# A minibinder interface on a Chryseobacterium alpha/beta hydrolase

The binder covers an exposed β-strand of a Chryseobacterium alpha/beta hydrolase, together with the helices and loops on either side. This surface offers backbone hydrogen-bonding groups, hydrophobic patches and a polar rim. All structures and changes in binding described here are predictions, not measurements.

Target sequence: MKKQIDSLMKKGIKAGNITVVGTSQGGYIAQYVSYYEKNPQLKFVFIGATFKDDSPEKDKNFRLYGRILSITEKSDDGHVPLSQEQRFIRSDIKEFKEIELNTGLNHGFLFKALNDWIIPAKDWASRN

Starting binder, 94 residues: DDDDVDKLLPLLLQILLQMSPEPPPFPSLAPFLKLFFDDDDDDDKKERAFIFFFGGGIVIIVDKKDRERTFKIKYKDKTAEIKLDPNGDIEIEQ

This is the structural model for those sequences.
């Protein structure tokens, strides 16, 4: 994954114009990309990907970097707002937005193409 | 613009179905991709890239300033690449 992002920047794409989006398991991959790239200009969207006692939270050395949008669903069993997690608190992220949805769809909110998560993700990708 | 999106979305769906006989675990990248493409109206415009991680797969989108768009899809050890030229020509490589 790091090689893909590094290759894009070598081709002249500025880090602030790169957006990494991940849903569920893909959202954990995106969090590890944030950690390994360590680039504060990269943009990230984590969707339905912050749960109690998950792997990033168990790693006390884990740090998030970049400009982060976190989207969770209130009815998603075991979800935890990223802003309450030590992985986030110790990272001191400067550009951060958190959206907690209330669709009642549990983790299944990701199986529907809902504007409730798609539009915020698109807007984050368009930020300067 | 809109014509490019209308051509590309069915093609992306066909490629994803060819890569796996099972439906993807997130049933609809197509509406998500459509929202991204419908925003190319105002192009001041910066070369951009998007990387989407979904269950078992990756889609990498590169939007060049001459409006060439490249879509690289990797899923279940298969790779497909679609290039959309400014003239509307589509190239597919698997």
């Amino acid at each position: 994954m790091k090689k893909q992002i590094d290759s894009l920047m070598k081709k002249g794409i500025k880090a602030g114009n790169i957006t990494v989006v991940g849903t569920s398991q893909g959202g954990y991959i995106a969090q590890y990309v944030s950690y390994y790239e360590k680039n504060p200009q990269l943009k990230f969207v984590f969707i339905g990907a912050t749960f109690k006692d998950d792997s990033p939270e168990k790693d006390k050395n884990f740090r998030l970097y970049g400009r982060i949008l976190s989207i969770t669903e209130k009815s998603d069993d075991g979800h935890v707002p990223l802003s309450q997690e030590q992985r986030f608190i110790r990272s001191d992220i400067k550009e951060f937005k958190e959206i907690e949805l209330n669709t009642g769809l549990n983790h299944g909110f990701l199986f529907k193409a809902l504007n409730d998560w798609i539009i915020p993700a698109k807007d984050w990708a368009s930020r300067n | 613009d809109d014509d490019d999106v209308d051509k590309l979305l069915p093609l992306l769906l066909q490629i994803l179905l060819q890569m796996s006989p099972e439906p993807p675990p997130f049933p609809s990248l197509a509406p998500f991709l459509k929202l991204f493409f419908d925003d190319d109206d105002d192009d001041d415009k910066k070369e951009r890239a998007f990387i989407f991680f979904f269950g078992g797969g990756i889609v990498i989108i590169v939007d060049k300033k001459d409006r060439e768009r490249t879509f690289k899809i990797k899923y279940k050890d298969k790779t497909a690449e679609i290039k959309l030229d400014p003239n509307g020509d589509i190239e597919i490589e698997q």

Binder strand 1 pairs with the target strand through Asn17, Thr19, Val21 and Thr23. Binder helix 2 lies against the target stretch from Ala113 to Ser126, and strand 2 meets the target's N-terminal helix. Mutations are always in the binder, and the residues they contact belong to the target. Each step is compared with the parent sequence, the best design up to that point.

## Helix 2 and the paired strand

Step 1 introduces Phe26Leu + Phe32Leu. Phe26 has no stable contact, while Phe32 rests on target Val21, Ile118 and Ala121. The pair appears neutral for predicted binding and is not retained. Neither leucine engages the target steadily, but binder Pro31 and Leu35 gain contacts that may compensate.

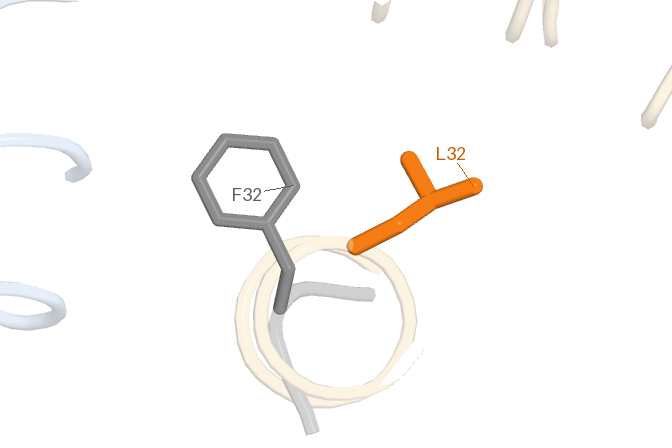
Phe32Leu, with the old binder overlaid on the new pose and no target residue near enough to draw; close-ups show old side chains in gray, new ones in orange and target residues in blue. Throughout, dashed lines are the polar contacts of just the one model drawn; a bond that most other predictions lack is treated as absent in the text.

Step 2 is Lys46Tyr + Ile51Asn. Lys46 touches target Asn17 and hydrogen-bonds to Asn128; Ile51 contacts Ile5 and pairs with the target strand. With these mutations, the binder is predicted to hold the target far less firmly. No reliable pose emerges. A polar residue may suit the hydrophobic site at position 51 poorly, although the two effects cannot be separated.

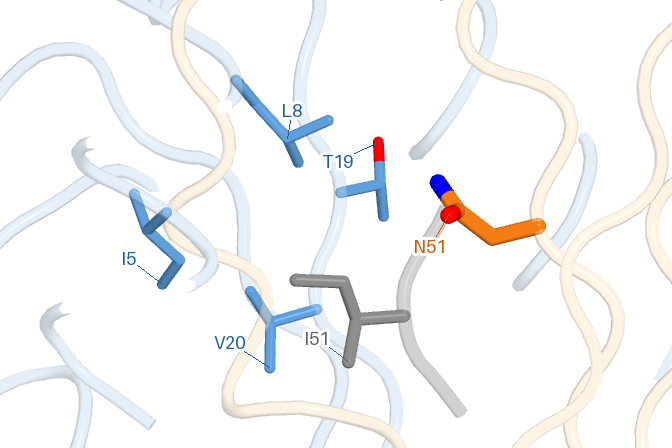
Ile51Asn overlaid on the parent pose, with target Ile5, Leu8, Thr19 and Val20.

Step 3 combines Phe32Leu + Ala49Gly + Gly55Pro + Lys64Met. Phe32 has its starting contacts, Ala49 touches target Leu8 and Ile13, and Gly55 and Lys64 have no steady partners. The set seems to enhance predicted affinity and becomes the parent sequence. Leu32 meets target Trp117, Gly49 keeps the backbone bonds to Asn17 and Thr19, Pro55 grazes Thr23 through Gly26, and Met64 makes no stable contact. Binder Ile51 and Ile61 gain packing on the N-terminal helix, perhaps because removing the methyl group at 49 lets it sit closer. No single mutation can be credited.

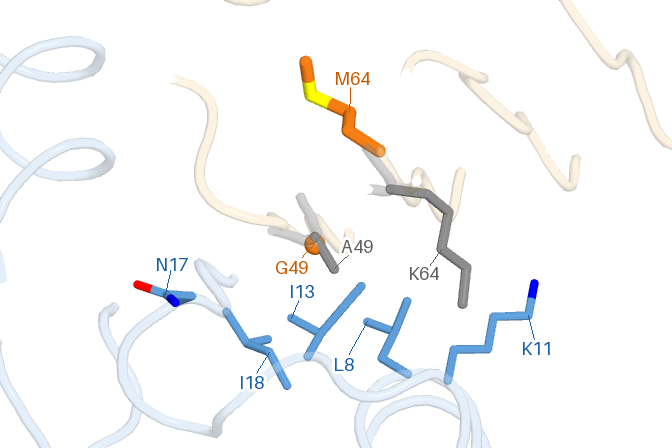
Ala49Gly and Lys64Met, with target Leu8, Lys11, Ile13, Asn17 and Ile18.

Step 4, Phe54Val, replaces a ring that only brushes target Thr23 and Gly26. Applied to the parent sequence, it disfavors binding in the model. Valine makes the same marginal contacts, while binder Ile61 loses target Leu8, suggesting an indirect effect on how the strands sit.

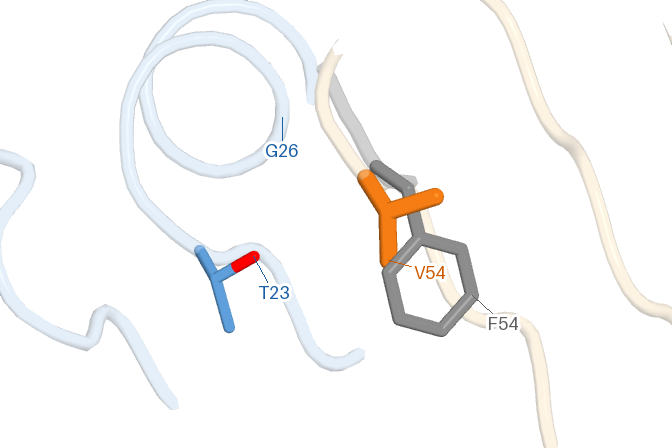
Phe54Val beside target Thr23 and Gly26.

## The polar rim and neighboring aromatic residues

Step 5 is Pro31Asp + Lys46His + Phe50Ser + Asp63Phe. Pro31 lies on target Lys112, Ala113 and Trp117, Lys46 bonds to Asn128, Phe50 covers Thr19 and Ala125, and Asp63 forms a salt bridge with Lys11. The prediction suggests that this set hurts binding severely. The pose is uncertain, plausibly because nonpolar packing and a charge pair are removed together.

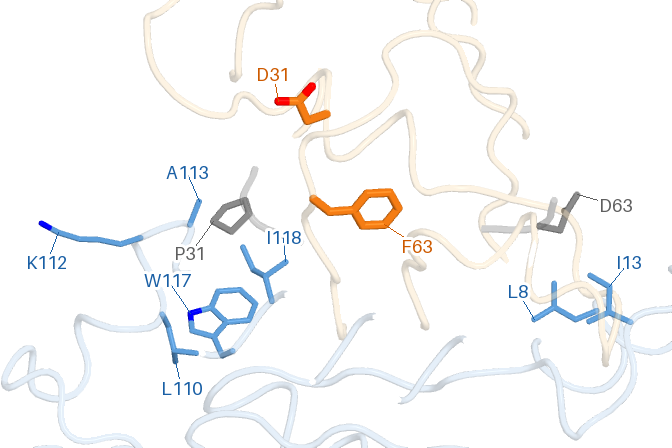
Asp63Phe and Pro31Asp overlaid on the parent pose, with target residues including Leu8, Ile13, Lys112, Ala113 and Trp117.

Step 6 introduces Leu32Tyr + Asp38Ser + Asp39Glu + Phe54Tyr. Leu32 contacts target Trp117, both aspartates engage Lys122, and Phe54 skims Thr23 and Gly26. The modelled binder holds the target much less firmly. Its pose shifts, and none of the new residues finds a stable partner. The bulkier, more polar tyrosine at 32 may contribute by displacing helix 2.

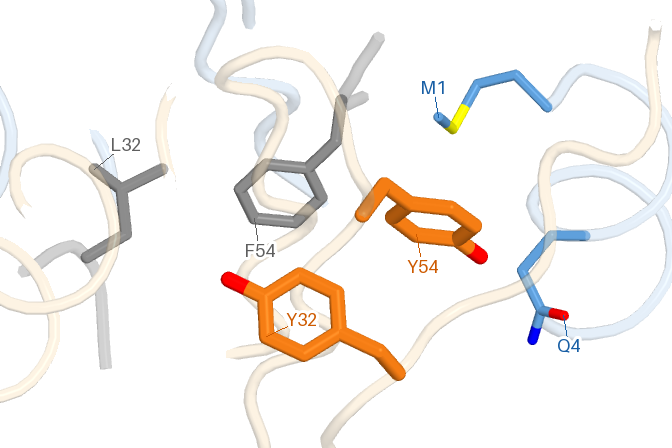
Leu32Tyr and Phe54Tyr, with the old binder overlaid on the new pose and target Met1 and Gln4 drawn.

Step 7 pairs Lys46Phe + Phe52Tyr. Lys46 bonds to target Asn128, and Phe52 rests on Val21. The pair seems to diminish predicted affinity. Tyr52 adds packing and a hydrogen bond to target Thr23, but Phe46 makes no steady contact and binder Ile61 leaves the N-terminal helix. The new bond apparently does not offset the losses.

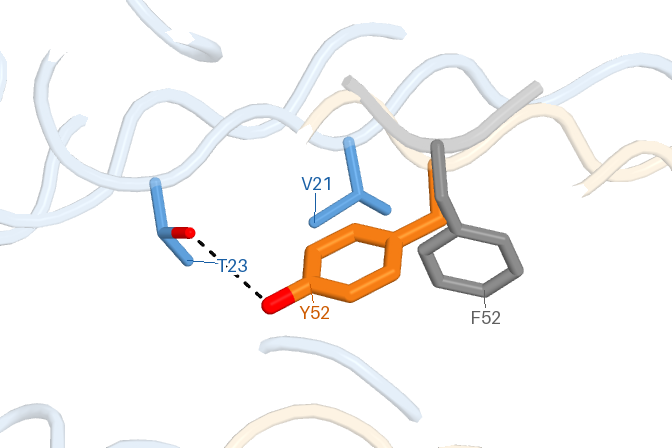
Phe52Tyr with target Val21 and Thr23.

## The flanks of helix 2 and the strand 1 side chains

Step 8 is Ser28Pro + Asp39Ile. Ser28 lightly touches target Thr23 and Leu110, and Asp39 lies against Lys122. Applied to the parent sequence, the pair strongly favors predicted binding and is carried forward. Pro28 packs against target Thr23, Leu110 and Phe111, while Ile39 stays on Lys122. Binder Pro31, Leu32 and Lys34 also gain contacts. Proline probably stiffens the loop and covers a hydrophobic patch, and isoleucine may suit the aliphatic stem of the lysine, but their shares are unresolved.

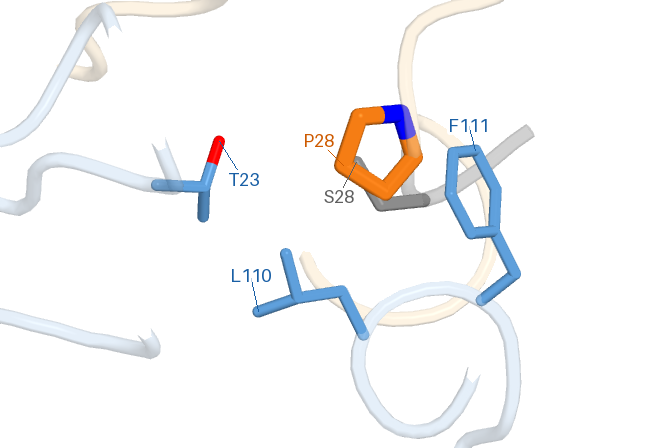
Ser28Pro with target Thr23, Leu110 and Phe111.

Step 9, Phe53Asn, replaces a ring in a pocket formed by target Met1, Val20, Gly26, Ile29, Ala30 and Val33. The mutation seems to help binding in the prediction and enters the parent sequence. Asn53 preserves strand pairing, still touches Gly26 and Ile29, and adds hydrogen bonds to target Gln4, the Val21 backbone and Thr23. Binder Ile51 gains Val20. Well-placed polar bonds thus appear to outweigh the hydrophobic contact given up.

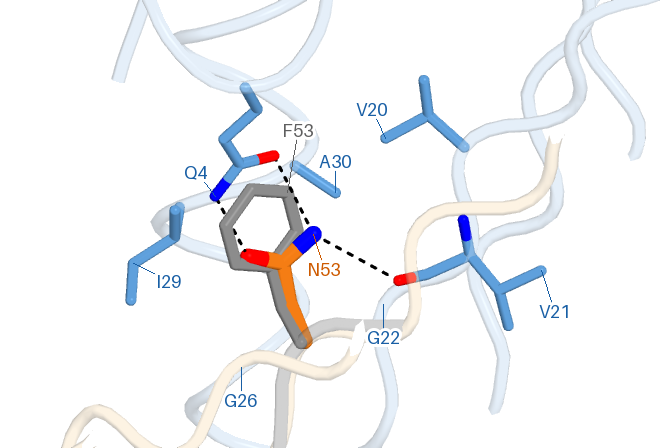
Phe53Asn with target residues including Gln4, Val20, Val21, Gly26 and Ile29.

Step 10 combines Asp38Met + Phe52Ser + Asn53Phe + Lys65Pro. Asp38 grazes target Ile118 and Lys122, Phe52 covers Val21, Asn53 makes the bonds just described, and Lys65 bonds to the Lys11 backbone. With this set, the predicted hold on the target is far weaker. Met38 gains packing and Phe53 refills the pocket, but Ser52 scarcely reaches Val21 and Pro65 loses Lys11. Reduced cover of the strand and lost hydrogen bonds probably both contribute.

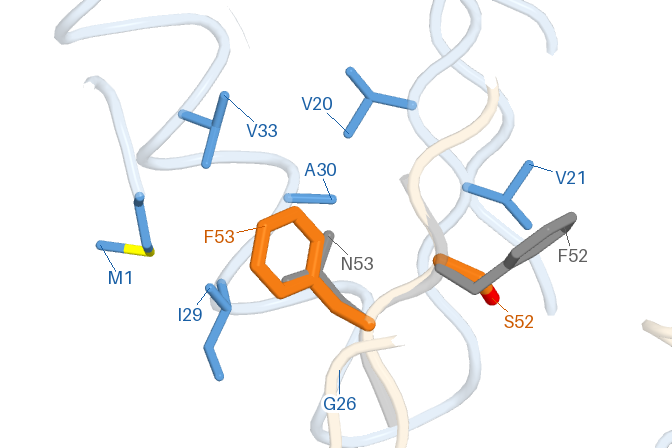
Asn53Phe and Phe52Ser, with target residues including Met1, Val20, Val21, Ile29 and Val33.

Step 11, Leu35Ala, shortens a side chain lying on target Ala121 and Lys122. It seems to lower computed affinity. Ala35 reaches only Lys122, and binder Pro28 and Pro31 lose some contacts. The longer side chain probably helps seat helix 2.

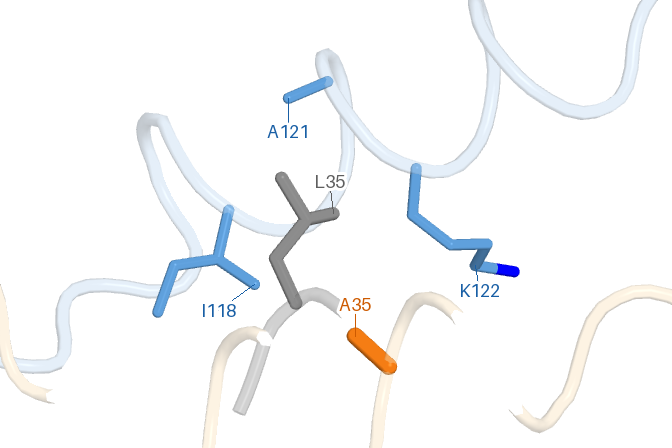
Leu35Ala with target Ile118, Ala121 and Lys122.

Step 12 is Pro24Lys + Asn53Ile. Pro24 has no stable partner, whereas Asn53 bonds to target Gln4, Val21 and Thr23. Applied to the parent sequence, the pair is predicted to disfavor binding. Lys24 stays off the target, and Ile53 occupies much of the pocket but cannot form side-chain hydrogen bonds. This step alone does not show which mutation is responsible.

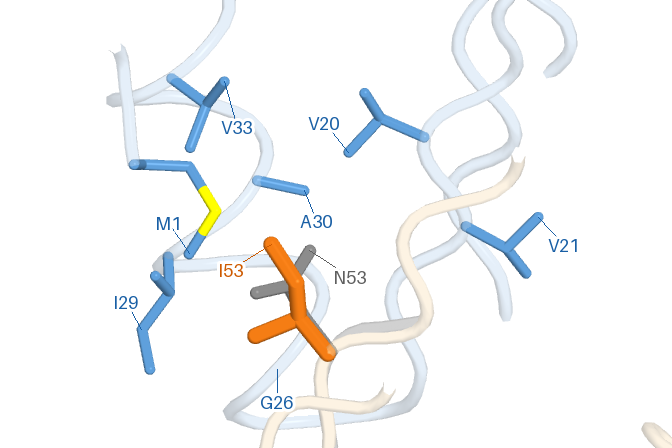
Asn53Ile with target Met1, Val20, Val21, Gly26, Ile29, Ala30 and Val33.

Step 13 introduces Leu32Met + Leu35Phe + Phe54Ile + Val62Met. Leu32 contacts target Val21, Thr23 and Trp117, and Leu35 contacts Ala121 and Lys122; Phe54 brushes Thr23 and Gly26, and Val62 brushes Leu8. In the model, the set seems to hurt binding badly. No dependable pose is found. All the replacements are hydrophobic, which suggests that shape matters as well as nonpolar character.

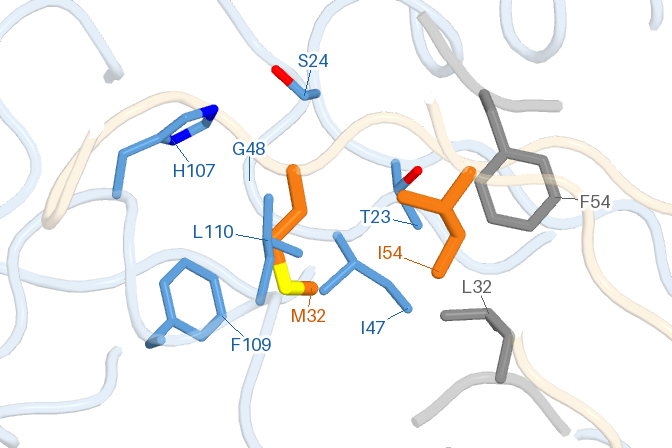
Leu32Met and Phe54Ile overlaid on the parent pose, with target residues including Thr23, Ser24, His107, Phe109 and Leu110.

Step 14 is Leu32Phe + Ile39Gln + Ile51Gln + Asp63Ser. Leu32 sits as before, Ile39 touches target Lys122, Ile51 packs against Gln4, Ile5, Leu8 and Val20, and Asp63 pairs with Lys11. With these mutations, the binder is expected to hold the target far less firmly. Phe32 keeps the leucine's partners and Gln39 bonds to target Ser126. However, Gln51 loses the N-terminal helix and Ser63 reduces the salt bridge to a hydrogen bond, both plausible costs.

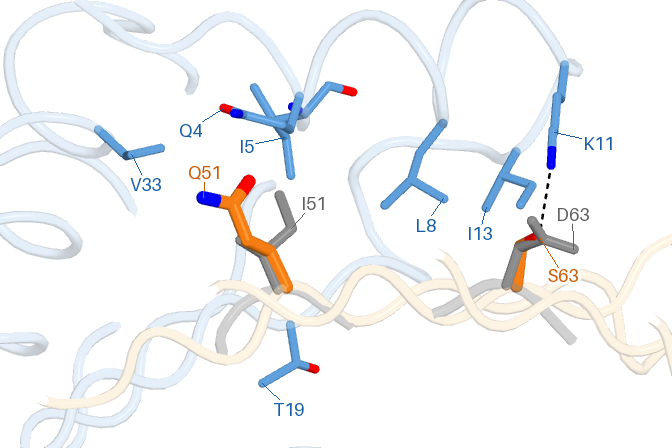
Ile51Gln and Asp63Ser, with target residues including Gln4, Ile5, Leu8 and Lys11.

Step 15, Phe50Thr, changes a residue resting on target Thr19. It seems to diminish predicted affinity sharply. Thr50 retains that contact, but binder Pro31 loses target Phe111, Lys34 loses Ala113, and Asp42 loses its salt bridge to Lys122. The ring may support helix 2 from within the binder.

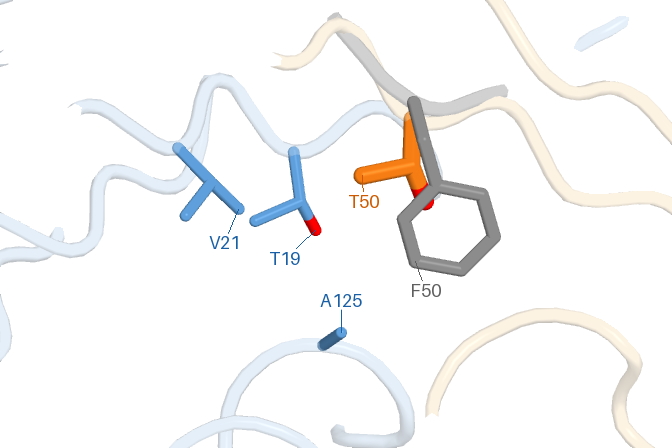
Phe50Thr with target Thr19, Val21 and Ala125.

## The proline-rich loop and the start of strand 1

Step 16 is Phe26Leu alone, at a position that now packs against target Phe111. Applied to the parent sequence, it strongly disfavors modelled binding. Leu26 makes only glancing contact, and neighboring binder prolines exchange partners. Phe26 had no steady contact in step 1, where this mutation was part of a neutral pair, so the ring seems to matter once it meets Phe111.

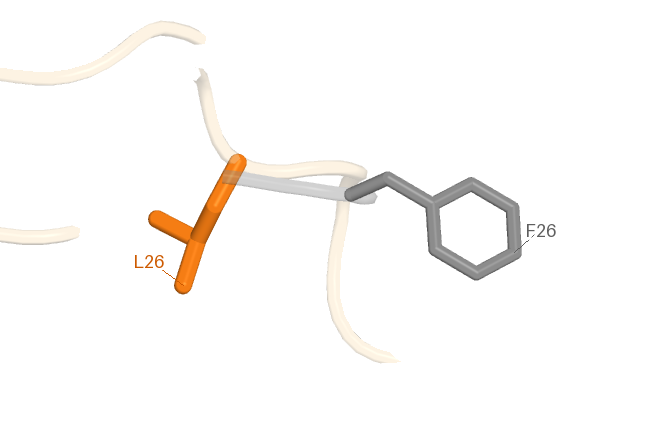
Phe26Leu, with the old binder overlaid on the new pose and no target residue near enough to draw.

Step 17 tests Pro24Lys alone, where the proline has no steady target contact. The prediction indicates that it hurts binding. Lys24 makes no contact either, yet binder Asn53 loses its bond to target Gln4 and Asp63 loses packing on Lys11. Local contacts do not explain this; greater loop flexibility is one possibility. The loss in step 12 therefore cannot be assigned to Ile53.

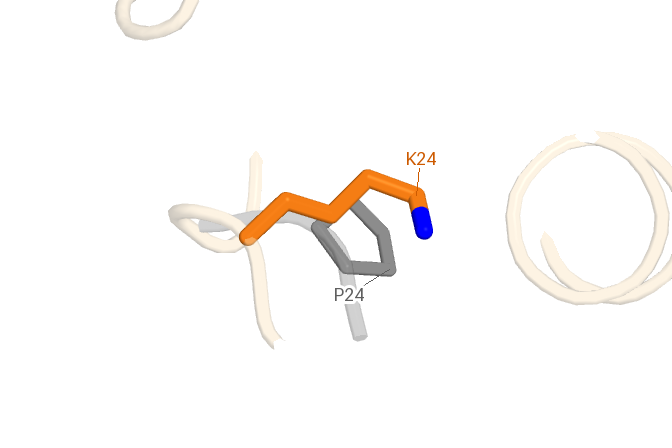
Pro24Lys, with no target residue near enough to draw.

Step 18 combines Leu35Met + Glu47Pro + Arg48Lys + Asn53Phe. Leu35 lies on target Ala121 and Lys122, Glu47 skims Gly12, Ile13 and Asn17, Arg48 bonds to the Ala125 backbone near the like-charged Lys43, and Asn53 bonds to Gln4, Val21 and Thr23. With this set, the computed hold on the target is much weaker. Met35 keeps the same partners, Pro47 meets Ile13 and Phe53 returns to the pocket. The side-chain hydrogen bonds at 48 and 53 disappear, which may account for part of the loss.

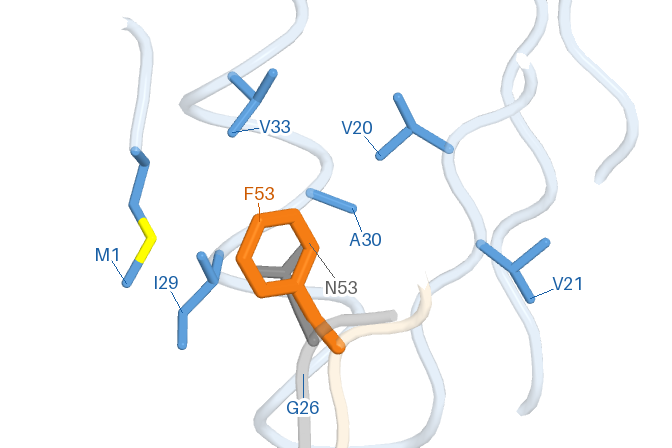
Asn53Phe with target Met1, Val20, Val21, Gly26, Ile29, Ala30 and Val33.

## The complete interface

The best design comes from step 9 and carries Ser28Pro + Phe32Leu + Asp39Ile + Ala49Gly + Phe53Asn + Gly55Pro + Lys64Met. It is predicted to bind far better than the starting binder, and its interface is modelled with confidence.

Final sequence: DDDDVDKLLPLLLQILLQMSPEPPPFPPLAPLLKLFFDIDDDDDKKERGFIFNFPGGIVIIVDMKDRERTFKIKYKDKTAEIKLDPNGDIEIEQ

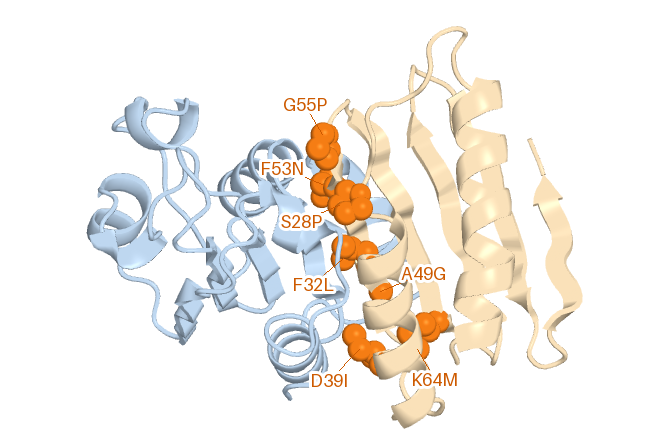
The final complex, with the target in pale blue, the binder in pale orange and side chains that differ from the start as orange spheres.

The predictions favor a binder that pairs with the target strand through positions 49, 51 and 53. Asparagine is preferred to phenylalanine at 53, where it can bond to target Gln4 and the strand backbone. The favored design has glycine at 49, isoleucine at 51 against the N-terminal helix, and phenylalanine at 50, 52 and 54.

On the other flank, the predictions favor closely fitted nonpolar residues: binder Phe26, Pro28 and Pro31 around target Phe111, Leu32 on Val21 and Trp117, and Leu35 and Ile39 along Lys122. At the rim, binder Asp42 and Asp63 pair with target Lys122 and Lys11, while Lys46, Arg48 and Lys65 supply hydrogen bonds, although none of these is tested alone.

The clearest changes to avoid are smaller side chains at binder positions 26, 35, 50 and 54, and lysine in place of Pro24. Polar residues at 51 are also suspect, though they appear only in combinations. Residues that touch the target little or not at all can still affect predicted binding, probably by holding the contact residues in place.